The target was the bacterial ribosome assembly RNA-binding protein YhbY.

Target sequence: MSKAQRAHLRKLANPLKPTVMVGKQGLTEQLMAKIEQELTAHELIKVRLLEYKDQKDALAATMVAESGAALVGIIGHVITLYRPRPAEEG

Starting nanobody, numbered sequentially along its chain: EVQLVESGGGLVQPGRSLTLSCAASGFDVGFYLMGWYRQAPGKQRELVAAIFGSKIKYADSVKGRFTISRDNAKNSIYLQMNSLRPEDTALYYCARIRINRPTMVTVWGQGTQVTVSS

The predicted pose of the binder on its target:
Amino acid sequence: MSKAQRAHLRKLANPLKPTVMVGKQGLTEQLMAKIEQELTAHELIKVRLLEYKDQKDALAATMVAESGAALVGIIGHVITLYRPRPAEEG
Amino acid sequence: EVQLVESGGGLVQPGRSLTLSCAASGFDVGFYLMGWYRQAPGKQRELVAAIFGSKIKYADSVKGRFTISRDNAKNSIYLQMNSLRPEDTALYYCARIRINRPTMVTVWGQGTQVTVSS
């Protein structure tokens, strides 16, 4: 991801509210499924850490690896992910 | 540089025990679905045990005999194998498994040989 593209995505993400919350249970199958669902529906999403705030870099790395999304950034306790939808198949 | 390195395989007699270790680098094992697979001669590779967070799953053929565990401080997972049988003879692989899109192994270790023989 180029610097220009990341800056643009940060601007687009600014007014968005987090739709995924990481709670006491951490990264679970349900949480990862929710991230998948949100990326498919919206492409650009925010994930808020309610727990594990001291491990945000490791959590973001896992979310990237598991979802294939790009990391736009981490601001405070909010991780911003971007995954463009694939071209329409039919 | 994501890597998985297994150790602890060997030749053991039936009924004995063996502990396999898998050291991970480049990622935290505590945040991924991790597992042990095995491949016996002439057979396809099969899942033996998996761990994700607090959830653990075993193949029916090893339930009650094998225990998977994780040590986050050492960034490692283990397979304690008790009451070993000749049919447990296989090349054992440590794996990192992607949960969605679809489920698949994304990182394999090199494998460690376990041979159970009189």

All structures and binding effects described here were computed predictions, not experimental measurements.

## Variant 1

The variant with Phe31 to Thr and Phe52 to Leu probably bound less strongly than the starting design, which remained the baseline. In the binder's CDR1 loop, Phe31 had rested against target Leu27, Gln55, Ala58, Leu59 and Thr62, while Phe52 in CDR2 had covered target Leu27, Thr28 and Glu29. The variant could not be placed reliably. Losing both rings plausibly cost buried surface, but neither swap could be blamed alone.

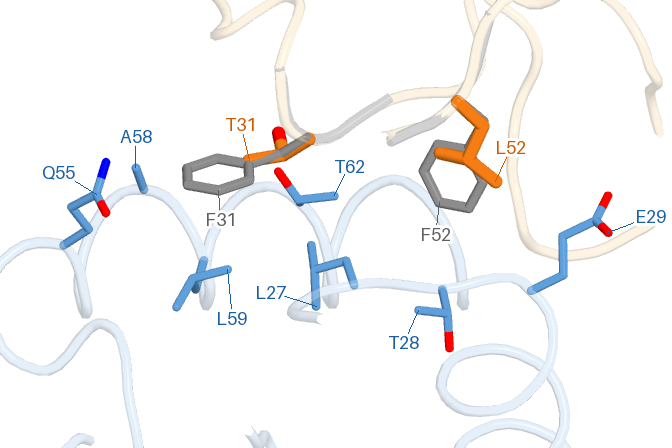
Phe31 to Thr and Phe52 to Leu overlaid on the earlier pose, with old side chains gray, new ones orange and target residues, including Leu27 and Leu59, blue. These views use one predicted model apiece and draw its polar contacts as dashes; only those that persist from model to model count as bonds in the text.

## Variant 2

For Asn100 to Leu in CDR3, the predicted call was enhanced binding. Asparagine had only grazed Met32 and Ala33 on a target helix, whereas leucine packed against both, suggesting a better match for this nonpolar patch. Binder Ile99 also gained packing with target Met32 and Glu66, although binder Arg101 lost its contact with target Glu36 and its hydrogen bonds to the target backbone at Glu66 and Ser67. This became the baseline.

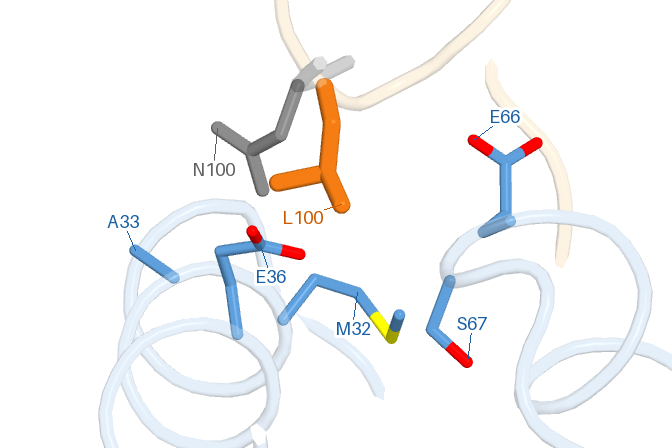
Asn100 to Leu, with target Met32, Ala33, Glu36, Glu66 and Ser67.

## Variant 3

Taken together, Arg98 to Lys and Ile99 to Ser were predicted to loosen binding greatly. In CDR3, Arg98 had only brushed target Glu66, but Ile99 had packed against target Glu29, Met32 and Glu66. No dependable pose emerged. Since lysine kept the charge, the small, polar serine was the likelier but unproven cause. Both swaps were dropped.

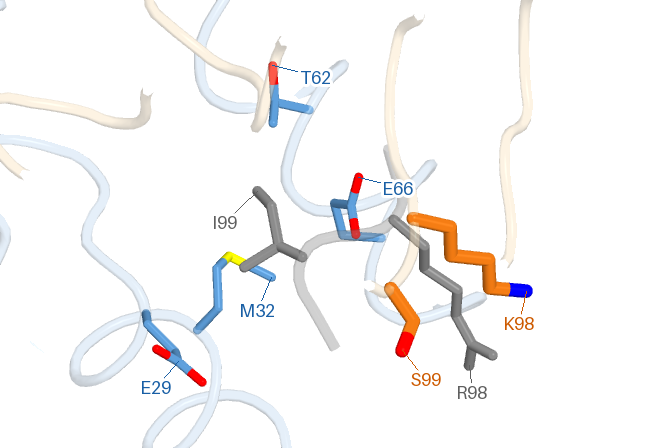
Arg98 to Lys and Ile99 to Ser overlaid on the earlier pose, with target Glu29, Met32 and Glu66.

## Variant 4

The binder with Phe31 to Met was a far weaker predicted hit than the baseline and was set aside. Its placement was uncertain. Methionine is hydrophobic but flexible, so the site around target Leu59 may have needed a broad, rigid ring.

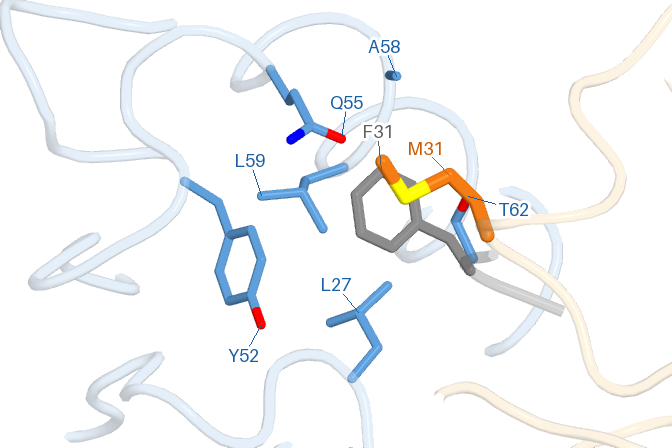
Phe31 to Met, with target Leu27, Gln55, Leu59 and Thr62.

## Variant 5

Asp28 to Pro with Ser54 to Gly appeared detrimental to modelled binding, and neither was kept. Neither Asp28 in CDR1 nor Ser54 in CDR2 had touched the target consistently, and the variant had no trustworthy pose, so contacts did not explain the loss.

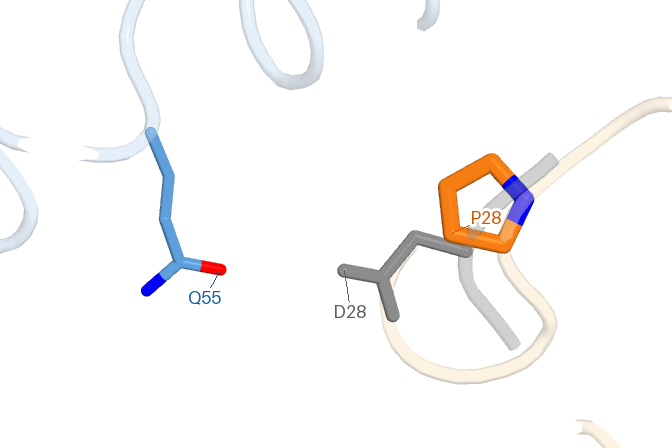
Asp28 to Pro, with target Gln55.

## Variant 6

The variant with Gly30 to Gln and Phe52 to Asp was predicted to bind more strongly and became the baseline. Gln30 gave CDR1 a light new touch on target Tyr52 and Gln55, while binder Asp52 gave up the ring's packing on target Leu27 and Thr28.

Elsewhere in the binder, Arg98 gained a hydrogen bond to the backbone of target Glu66, Leu100 reached target Glu29, and Ile99 replaced Phe31 against target Leu27. These shifts may have outweighed the lost ring, but neither swap could be credited separately.

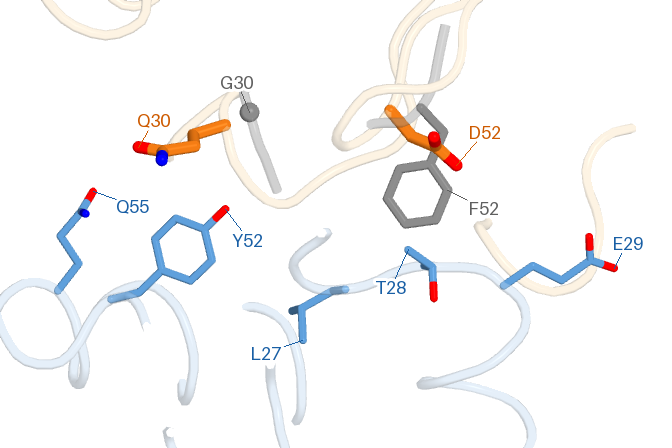
Gly30 to Gln and Phe52 to Asp, with target Leu27, Thr28, Tyr52 and Gln55.

## Variant 7

As a pair, Tyr32 to Phe and Leu100 to Val gave much looser computed binding and were rejected. Tyr32 in CDR1 had lain against target Thr62, Ala65 and Glu66, and binder Leu100 against target Glu29, Met32 and Ala33. Without a reliable pose, the missing hydroxyl and valine's shorter reach both remained possible causes.

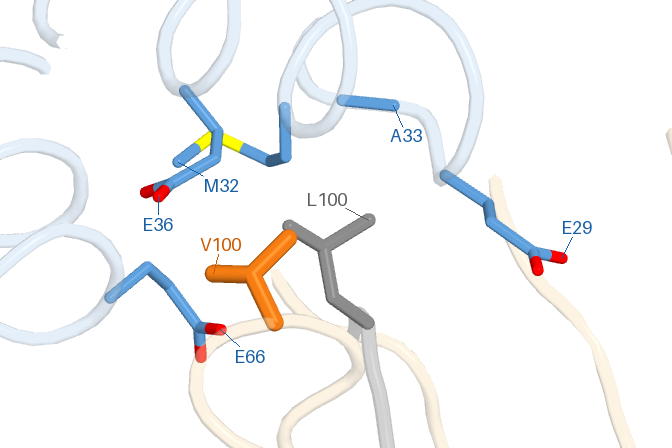
Leu100 to Val, with target Glu29, Met32 and Ala33.

## Variant 8

The binder with Asp52 to Leu was a far stronger predicted hit and became the baseline. Aspartate had made no lasting contact, whereas leucine packed against Thr28 in a target loop, although binder Ile99 lost target Leu27. Leucine plausibly helped both by burying surface and by removing a negative charge near target Glu29.

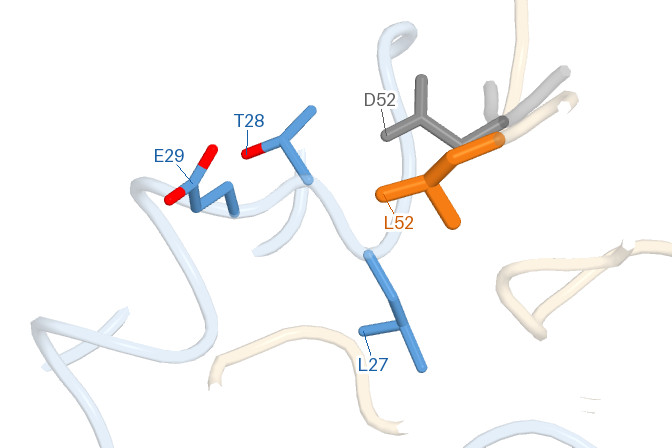
Asp52 to Leu, with target Leu27, Thr28 and Glu29.

## Variant 9

Tyr32 to Phe with Arg98 to Ser appeared harmful to predicted binding, so the baseline stood. Phenylalanine kept tyrosine's packing partners. Serine, however, only skimmed target Glu66, where arginine had by now formed a salt bridge alongside its hydrogen bond to the backbone. Binder Leu100 also lost target Glu29. The contacts pointed toward the arginine swap without isolating it.

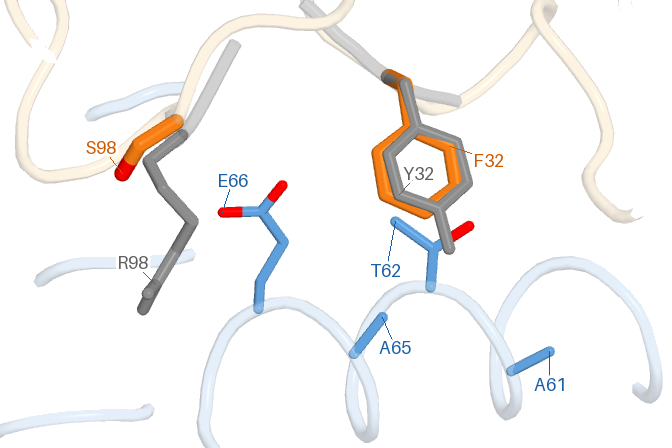
Tyr32 to Phe and Arg98 to Ser, with target Thr62, Ala65 and Glu66.

## Variant 10

The variant with Tyr32 to Leu and Leu52 to Gly was expected to bind far less strongly and was discarded. Its pose was unresolved. The swaps removed the ring lying along target Thr62, Ala65 and Glu66 and the side chain meeting target Thr28, possibly weakening two patches at once.

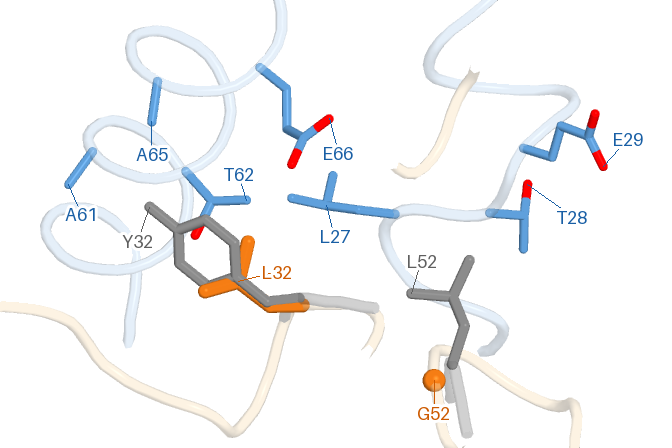
Tyr32 to Leu and Leu52 to Gly overlaid on the earlier pose, with target Thr28, Thr62, Ala65 and Glu66.

## Variant 11

Taken alone, Tyr32 to Gln was predicted to bind much less tightly than the baseline and was not kept. Glutamine formed a hydrogen bond to target Thr62 but surrendered the ring's packing on target Thr62, Ala65 and Glu66. A polar link seemed a poor substitute for covering this helix face.

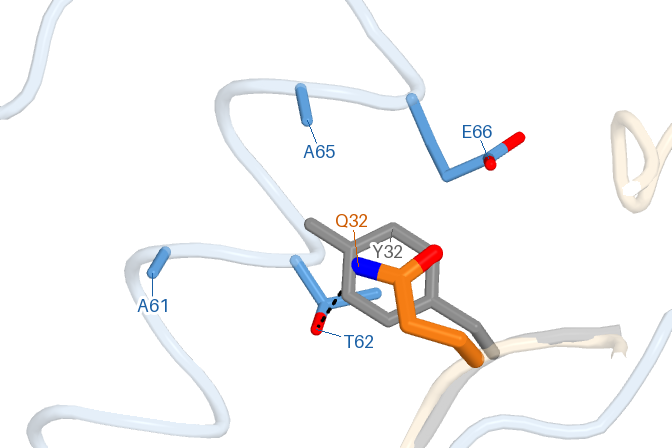
Tyr32 to Gln, with target Ala61, Thr62, Ala65 and Glu66.

## Variant 12

The binder with Phe31 to Met and Ile99 to Tyr was a far weaker computed hit and went no further. No convincing placement was found. Methionine had already fared badly in place of the ring, which now met target Tyr52, Gln55, Ala58, Leu59 and Thr62. Whether the bulky tyrosine also crowded target Met32 remained unknown.

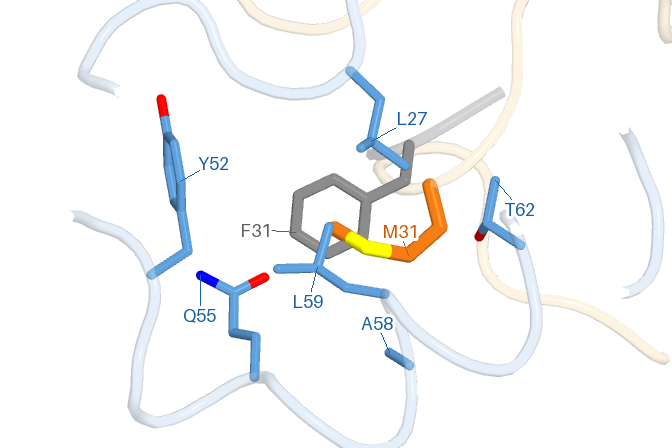
Phe31 to Met, with target Tyr52, Gln55, Ala58 and Leu59.

## Variant 13

Ile99 to Val appeared highly detrimental to modelled binding, so isoleucine stayed. Valine, one carbon smaller, retained packing on target Glu29 and the hydrogen bond from its own backbone to target Glu66, but no longer packed against target Met32 or Glu66. Binder Leu100 traded target Glu29 and Ala33 for packing and a backbone hydrogen bond with target Glu66, while binder Arg98 lost its bond to that residue's backbone. A small gap apparently unsettled the neighboring CDR3 residues too.

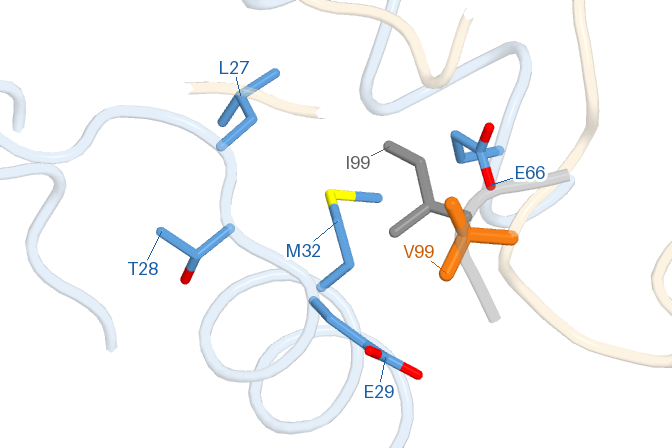
Ile99 to Val, with target Glu29, Met32 and Glu66.

## Variant 14

The Phe31 to Val variant was predicted to bind far less strongly and was dropped. It could not be positioned with confidence, but short, branched valine presumably could not span the target surface from Tyr52 to Thr62 as the ring had.

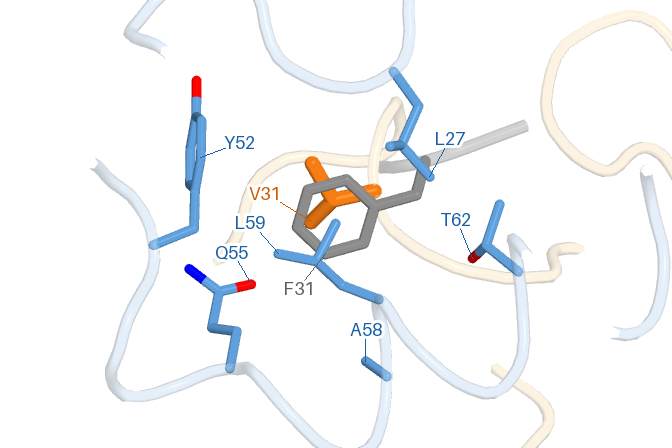
Phe31 to Val, with target Tyr52, Gln55, Leu59 and Thr62.

## Variant 15

For Asp28 to Pro on its own, the predicted call was reduced binding, so aspartate stayed. In this baseline, binder Asp28 packed against target Ala58. Proline only grazed target Ala58 and Thr62, and binder Gln30 lost a hydrogen bond to target Gln55. Proline's constrained backbone may have shifted CDR1.

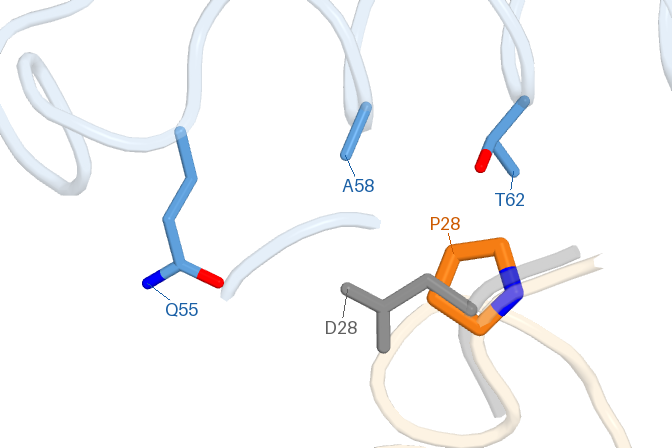
Asp28 to Pro, with target Gln55, Ala58 and Thr62.

## Variant 16

Taken alone, Arg98 to Ser gave looser predicted binding and was not adopted. Serine scarcely reached target Glu66, forfeiting both the salt bridge and the hydrogen bond, while binder Leu100 exchanged target Glu29 for Glu36. This supported a role for the long, positive side chain and suggested that its loss could have explained variant 9.

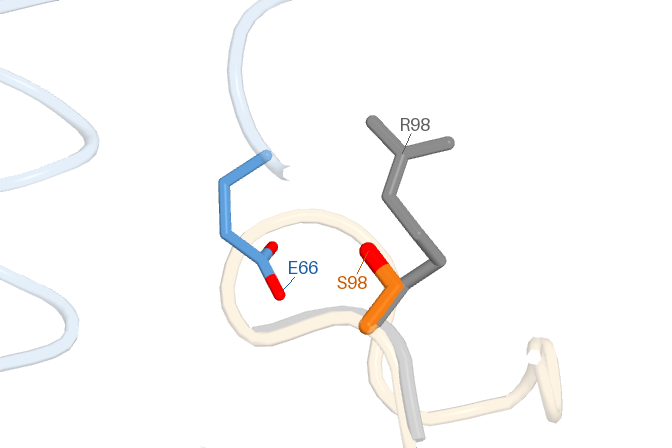
Arg98 to Ser, with target Glu66.

## Variant 17

The binder with Arg98 to Ser and Ile99 to Leu was a far weaker predicted hit, and the baseline stood. Serine again lost arginine's links to target Glu66. Binder Leu99 kept its contacts with target Met32 and Glu66 but not Glu29, and binder Leu100 lost target Glu29 and Ala33. The drop exceeded that for serine alone, suggesting that isoleucine's branching mattered as well as its size.

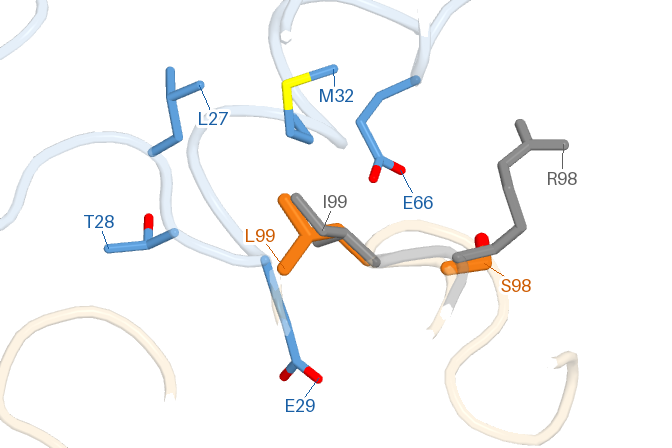
Arg98 to Ser and Ile99 to Leu, with target Glu29, Met32 and Glu66.

## What the predictions favored

Variant 8 ranked best overall, with far better predicted binding than the start. Relative to that design, it carried Gly30 to Gln, Phe52 to Leu (by way of Asp) and Asn100 to Leu.

Final sequence: EVQLVESGGGLVQPGRSLTLSCAASGFDVQFYLMGWYRQAPGKQRELVAAILGSKIKYADSVKGRFTISRDNAKNSIYLQMNSLRPEDTALYYCARIRILRPTMVTVWGQGTQVTVSS

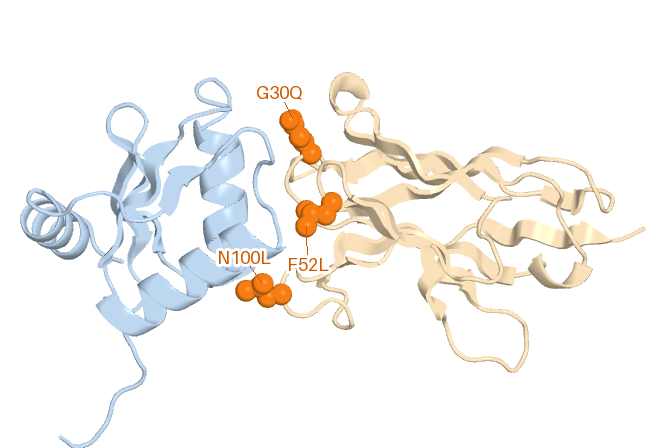
The final complex, with the target pale blue, the binder pale orange and side chains differing from the start as orange spheres.

The predictions favored aromatic rings in CDR1: Phe31 against the target surface around Leu59, and Tyr32 along target Thr62, Ala65 and Glu66. In CDR3, they favored positively charged Arg98 paired with target Glu66, and hydrophobic Ile99 and Leu100 together covering target Glu29, Met32 and Ala33. At binder position 52, leucine against target Thr28 was much preferred to aspartate. Binder Asp28 and Gln30 added contacts with target Ala58 and Gln55, though the glutamine was never tested alone.

In the binder, the predictions argued against losing either CDR1 ring, shortening or reshaping Ile99, replacing Arg98 with serine, or placing proline at position 28. Hydrophobicity alone did not seem enough for this target, since side chains also needed the shape and reach to fit their patch.